Engineer: The target is a DUF7674 domain-containing protein from Chryseobacterium.

Target sequence: MNYVQAVQEIAKAAPEIHSELRKCSTQNAYELIRIFMVQIRKVAGENEPNLLLSYLKKMNKIYKNGDTTIRNALEHTFIYSLDNVATFCNEECKKVIFNTISLDLRQIYSRQIYTSGM

Starting nanobody: QVQLVESGGGLVQAGGSLRLSCAASRRGSKFLAMAWFRQAPGKEREFVAKIERMLSYKTYGDSVKGRFTISRDNAEYLVYLQMDSLKPEDTAVYYCAALLKFTESNSPEEVDYWGQGTQVTVSS

Modelled complex:
């Protein structure tokens, strides 16, 4: 899955952010993942569990099937983005996120903790 | 060289409250989760509560759910256990625990570092 394919996958899951995805004109995988994480944070704060579940399943797929560029963008930004989502979550929202995030993405979280130290 | 130091244990009457604290060494930021376990005389270590670094997601043992609250200080590597509505059955040595890896089980075998323990005694 390259950058263009990842954009298509995100657009399928989140048609409401098509305009933001179009503005990502640099083929910047970091910006792409940031745009999607902003939308995930929004629906987490709005208590939309079915939509949140759908977005997180898409994120799992993008990481699993992503090329080096997509995987690196996720690995670099995931811990910070997820911590920001936590400030907007109630306990039910946190349960959905915690139970839906793939083992692969949880391993990214683990690796980032070890490399940052703090 | 991870060290976990518990404090706040003691003697309390049934229905009372205690707050346990656990301080981790300077390397505590590498933990993916911190937890409390307890061990009553003649019994195995029992899971009490866990707080995940990810989302501060909290898990409780069935026997303490609704009475105990786990929390942490993100900046100081401190983990707390607020114990309310204490019962004589809560009498045990309480152990702070830290995990370096993600686990789905709450088994003692998954724990990477243990504290020395603090005694909690609940009298009738």
């Amino acid at each position: 899955m390259n950058y263009v394919q990842a954009v298509q996958e995100i657009a399928k899951a989140a048609p409401e952010i098509h305009s933001e995805l179009r503005k990502c004109s640099t083929q910047n995988a970091y910006e792409l993942i940031r745009i999607f994480m902003v939308q995930i944070r929004k629906v987490a704060g709005e208590n939309e569990p079915n939509l949140l579940l759908s977005y997180l399943k898409k994120m799992n797929k993008i990481y699993k099937n992503g090329d080096t560029t997509i995987r690196n963008a996720l690995e670099h930004t995931f811990i910070y983005s997820l911590d920001n989502v936590a400030t907007f979550c109630n306990e039910e929202c946190k349960k959905v996120i915690f139970n839906t995030i793939s083992l692969d993405l949880r391993q990214i979280y683990s690796r980032q903790i070890y490399t940052s130290g703090m | 060289q991870v060290q976990l130091v518990e404090s706040g244990g003691g003697l309390v009457q049934a229905g009372g409250s205690l707050r346990l604290s656990c301080a981790a060494s300077r390397r505590g930021s590498k933990f993916l989760a911190m937890a409390w376990f307890r061990q009553a005389p003649g019994k195995e270590r029992e899971f009490v509560a866990k707080i995940e670094r990810m989302l501060s997601y909290k898990t409780y043992g069935d026997s303490v759910k609704g009475r105990f609250t786990i929390s942490r200080d993100n900046a100081e590597y401190l983990v707390y256990l607020q114990m309310d509505s204490l019962k004589p059955e809560d009498t045990a040595v309480y152990y702070c625990a830290a995990l370096l890896k993600f686990t789905e089980s709450n088994s003692p075998e998954e724990v990477d570092y243990w504290g020395q323990g603090t005694q909690v005694t609940v009298s009738s």

Analyst: All structures and binding effects here are computed predictions, which only experiments could confirm.

Engineer: The first trial puts leucine in place of the binder's Tyr57, which lies against the target's Lys94, Lys95 and Phe98. What happens?

Analyst: Computed binding goes up, and Leu57 is carried forward. It touches the same three residues, so the contacts alone don't explain the gain. A smaller nonpolar side chain may fit better between the phenyl ring and the lysines' hydrocarbon stems.

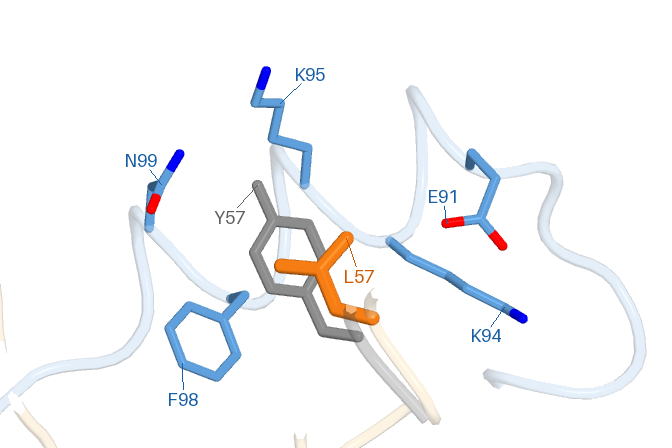
Leucine in place of Tyr57 near the target's Lys94, Lys95 and Phe98, with the old side chain gray, the new one orange and target residues blue. Only one of the repeated predictions is pictured each time, with dashes for its possible hydrogen bonds; the text follows the consensus of the predictions, so the two can differ.

Engineer: What about glutamate in place of Leu55? That leucine sits among the target's Leu82, Ala86, Lys94, Ile97 and Phe98, with a backbone hydrogen bond to Lys94.

Analyst: It falls far behind the best design so far in silico, so Leu55 stays. No reliable bound structure emerges. Burying a charge in this mostly nonpolar patch is probably costly, even with a lysine nearby.

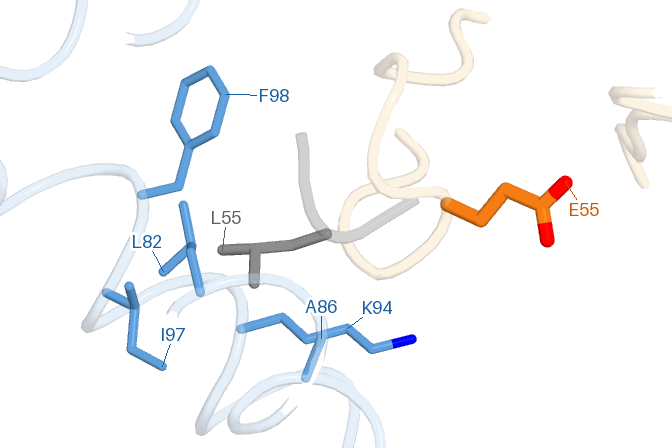
Glutamate in place of Leu55, overlaid on the earlier pose beside the target's Leu82, Ala86, Lys94, Ile97 and Phe98.

Engineer: Next come isoleucine in place of Leu57 and tyrosine in place of Phe102. Leu57 touches the target's Lys94, Lys95 and Phe98, while Phe102 meets its Phe98 and Arg106.

Analyst: The pair is expected to hurt badly and is dropped. The binder's placement becomes uncertain. Branching closer to the backbone at 57 or an added hydroxyl at 102 could disturb the packing around the target's Phe98, but their effects can't be separated.

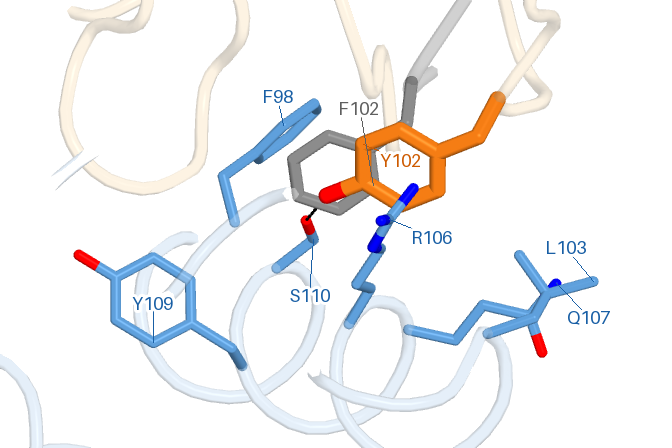
Tyrosine in place of Phe102, near the target's Phe98, Arg106 and Tyr109.

Engineer: And serine in place of Glu52, which rests against the target's Phe98?

Analyst: Computed binding drops sharply, so Glu52 remains. There are no trustworthy new contacts to read, but serine may be too short to cover that ring.

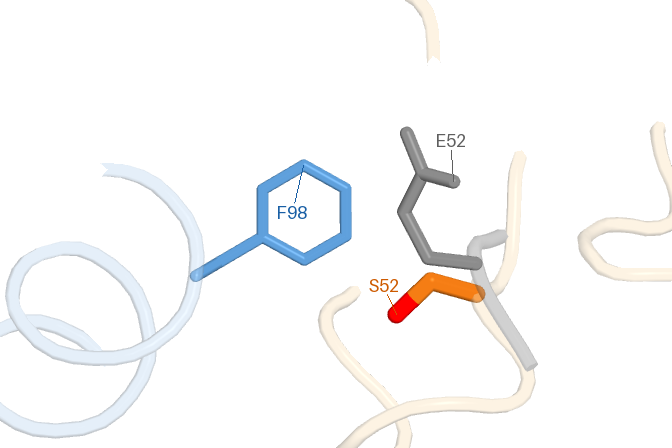
Serine in place of Glu52, beside the target's Phe98.

Engineer: How does asparagine fare in place of Arg53? The arginine lies along the target's Tyr109 and Ile113.

Analyst: It outperforms the best design so far in silico, so Asn53 joins Leu57. Asparagine trades that packing for a side-chain hydrogen bond to Tyr109. In CDR1, the binder's Leu32 gains packing and a backbone hydrogen bond with the target's Tyr114. The binder's Lys30 reaches Ile113 but loses its hydrogen bond to Tyr114's backbone. The shorter polar residue may let both loops settle more favorably.

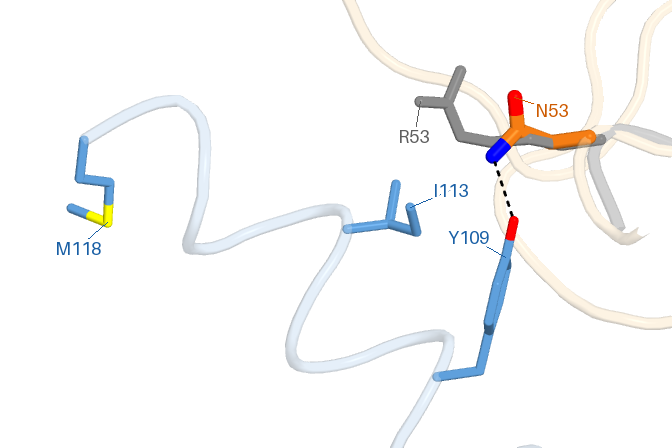
Asparagine in place of Arg53, with the target's Tyr109, Ile113 and Met118.

Engineer: Now take tyrosine in place of Leu32 with asparagine in place of Leu55. Leu32 contacts the target's Tyr109, Ser110, Ile113 and Tyr114, and Leu55 fills the patch around its Leu82 and Ile97.

Analyst: This variant underperforms severely in silico, and both leucines are retained. It yields no dependable complex. Tyrosine might crowd its site, or asparagine might be too polar for the patch, and either could be responsible.

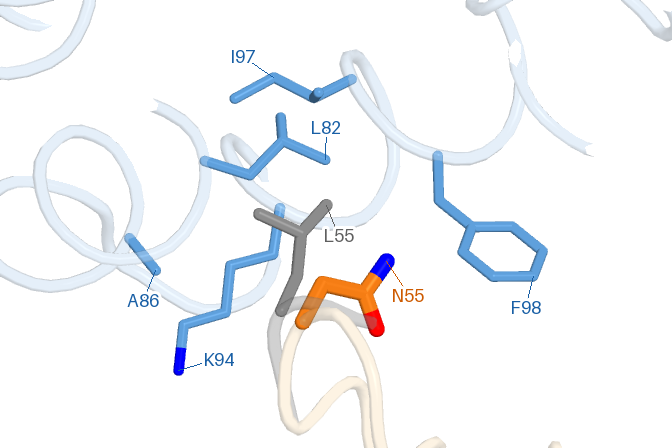
Asparagine in place of Leu55, superimposed on the earlier pose near the target's Leu82, Ala86 and Ile97.

Engineer: What does glycine do in place of Ser56, which only grazes the target's Glu91 and Lys94?

Analyst: It sends computed binding steeply down and is set aside. The bound arrangement is unclear, and such light contacts don't explain the loss. Glycine may loosen the CDR2 turn that positions the binder's Leu55 and Leu57.

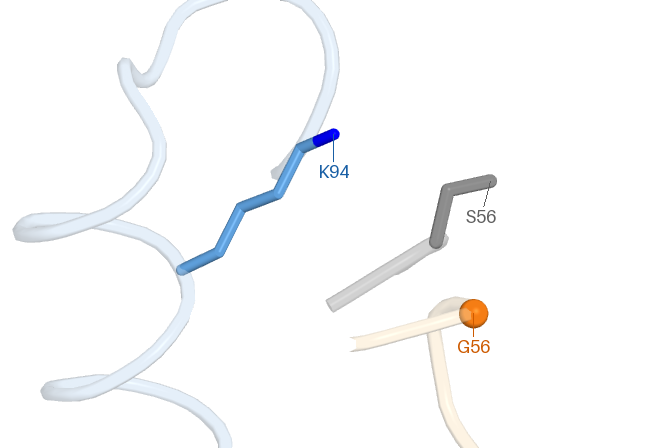
Glycine in place of Ser56, beside the target's Lys94.

Engineer: Suppose alanine goes in place of Phe31, which has only slight contact with the target's Tyr114.

Analyst: That is expected to hurt a great deal, so Phe31 stays. The prediction can't place the binder with confidence. With so little direct contact to lose, the ring may matter more as a support for CDR1.

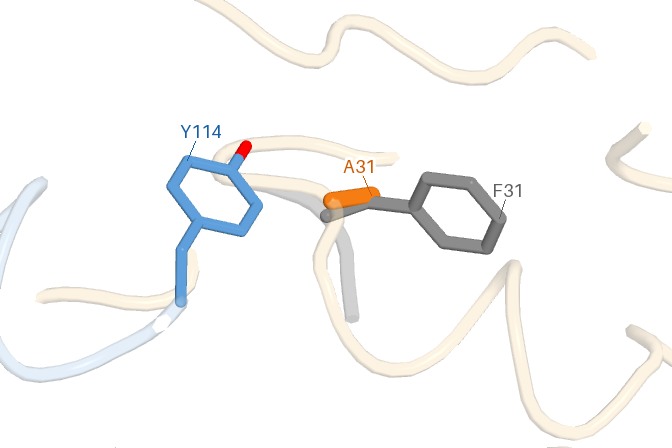
Alanine in place of Phe31, overlaid on the earlier pose by the target's Tyr114.

Engineer: What about lysine in place of Met54? Methionine nestles among the target's Leu82, Phe98, Ile101 and Tyr109, and its backbone hydrogen-bonds to Tyr109.

Analyst: Computed binding plunges, and the swap is discarded. No convincing interface remains to inspect. Lysine is also long and flexible, but its charged tip probably suits this hydrophobic pocket poorly.

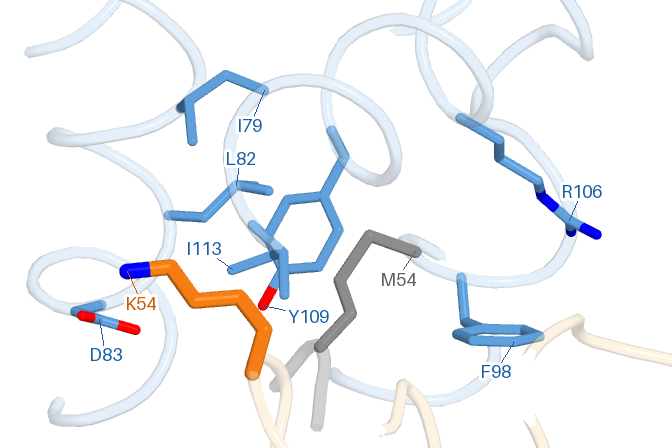
Lysine in place of Met54, set on the earlier pose among the target's Leu82, Phe98 and Tyr109.

Engineer: Another trial combines serine in place of Glu52 with glutamate in place of Phe102. Both old residues touch the target's Phe98, and Phe102 also meets its Arg106.

Analyst: Together they underperform by a wide margin in silico, so neither is kept. Glutamate could in principle pair with Arg106, but there is no credible structure to show it. Ser52 alone already causes a large predicted loss, so Glu102's own effect is unknown.

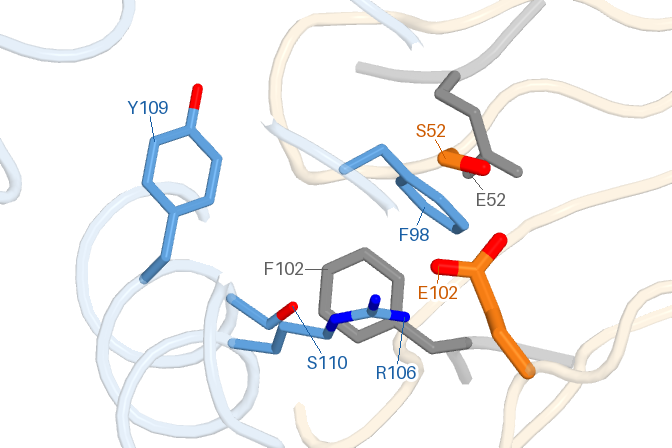
Glutamate in place of Phe102 and serine in place of Glu52, near the target's Phe98 and Arg106.

Engineer: And isoleucine in place of Lys30, which leans on the target's Ile113 and Tyr114?

Analyst: Computed binding goes far down, leaving Lys30 in place. The new contacts are uncertain. Lysine may offer a flexible stem for packing while keeping its charge in water, which a shorter, branched side chain can't mimic.

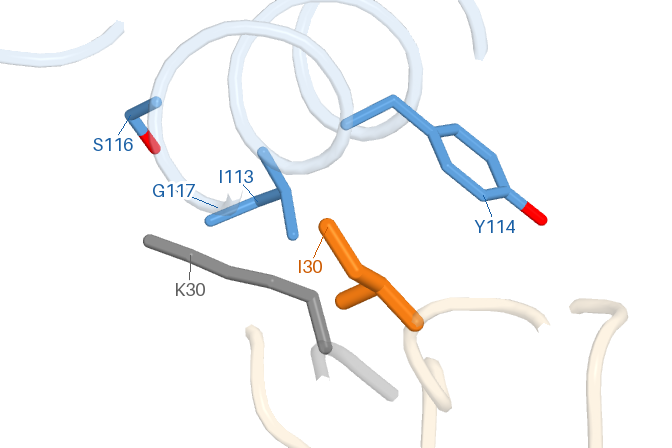
Isoleucine in place of Lys30, by the target's Ile113 and Tyr114.

Engineer: What if tyrosine returns in place of Leu57, which still touches the target's Lys94, Lys95 and Phe98?

Analyst: With Asn53 now present, the reversal is expected to hurt greatly, so Leu57 holds. No binding mode is well supported. The direction agrees with the first trial, again suggesting that leucine fits here better than a bulky ring.

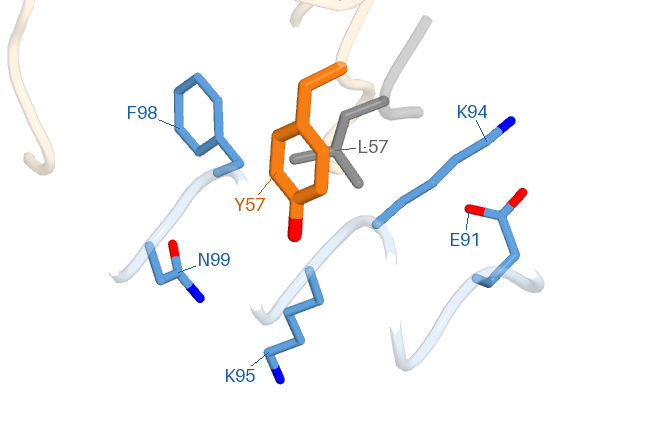
Tyrosine in place of Leu57, near the target's Lys94, Lys95 and Phe98.

Engineer: How about leucine in place of Phe31, the residue just brushing the target's Tyr114?

Analyst: It underperforms heavily in silico, and Phe31 is kept. The complex is too uncertain to interpret. Since neither alanine nor leucine substitutes, the loop may need the ring's size or flat shape.

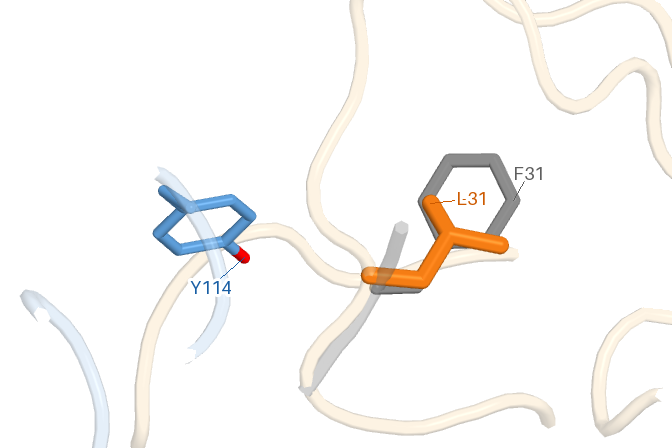
Leucine in place of Phe31, superimposed on the earlier pose beside the target's Tyr114.

Engineer: Consider valine in place of Met54, which occupies the pocket formed by the target's Leu82, Phe98, Ile101 and Tyr109.

Analyst: A large fall in computed binding follows, so Met54 remains. The variant has no reliable placement. Valine is nonpolar but short and branched, while lysine is long but charged, so the pocket probably wants both reach and hydrophobicity.

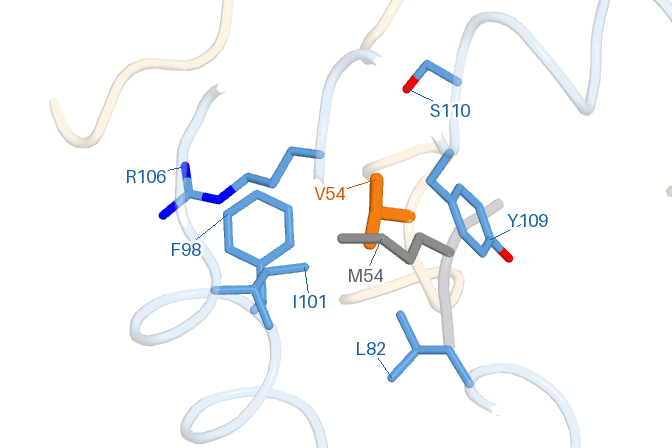
Valine in place of Met54, among the target's Leu82, Phe98, Ile101 and Tyr109.

Engineer: What comes of isoleucine in place of Leu99 with arginine in place of Leu100? Leu99 hardly reaches the target's Tyr114, while Leu100 presses against it and hydrogen-bonds to it through the backbone.

Analyst: The pair is expected to help, and both swaps are adopted. Ile99 still only skims Tyr114, and Arg100 keeps the packing and the backbone bond, so the contacts don't explain the gain. Arginine's stem may stand in for leucine while its tip faces water, but neither swap can be credited alone.

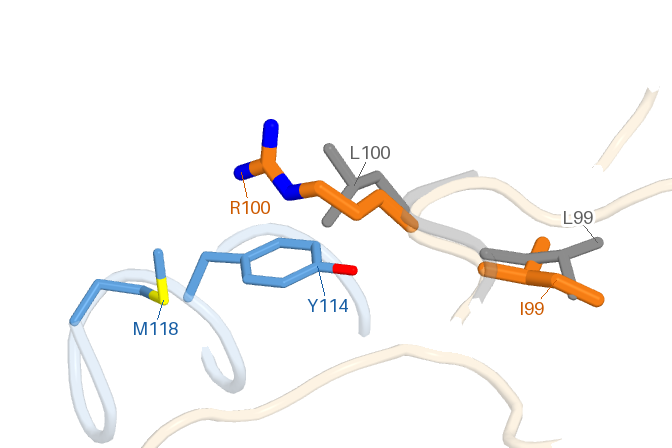
Arginine in place of Leu100 and isoleucine in place of Leu99, near the target's Tyr114 and Met118.

Engineer: Which design is best overall?

Analyst: The one carrying Asn53, Leu57, Ile99 and Arg100. It far outperforms the starting nanobody in silico, and its interface is predicted with confidence.

Its sequence: QVQLVESGGGLVQAGGSLRLSCAASRRGSKFLAMAWFRQAPGKEREFVAKIENMLSLKTYGDSVKGRFTISRDNAEYLVYLQMDSLKPEDTAVYYCAAIRKFTESNSPEEVDYWGQGTQVTVSS

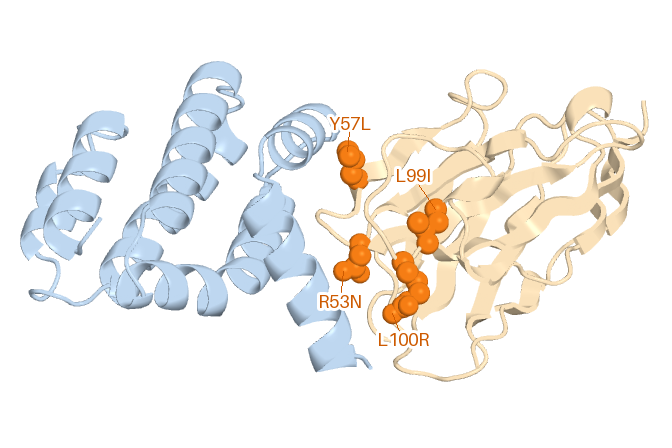
The final complex, with the target pale blue, the binder pale orange and side chains that differ from the start as orange spheres.

Engineer: What does this target want from a binder?

Analyst: The predictions favor nonpolar packing around the target's Leu82 and Phe98, supplied by a long, uncharged Met54 and leucines at 55 and 57. The binder's Glu52 and Phe102 also cover Phe98, though Phe102 is never changed alone. Along the target's Tyr109 to Tyr114 stretch, they favor a short hydrogen-bonding Asn53 and a flexible Lys30, with Leu32 and Arg100 providing packing and backbone bonds to Tyr114. Arg100 is supported only together with Ile99.

They also favor keeping the binder's Phe31 and Ser56, possibly for loop shape. They disfavor charge at 54 or 55, short replacements at 52 or 54, isoleucine at 30 and tyrosine at 57.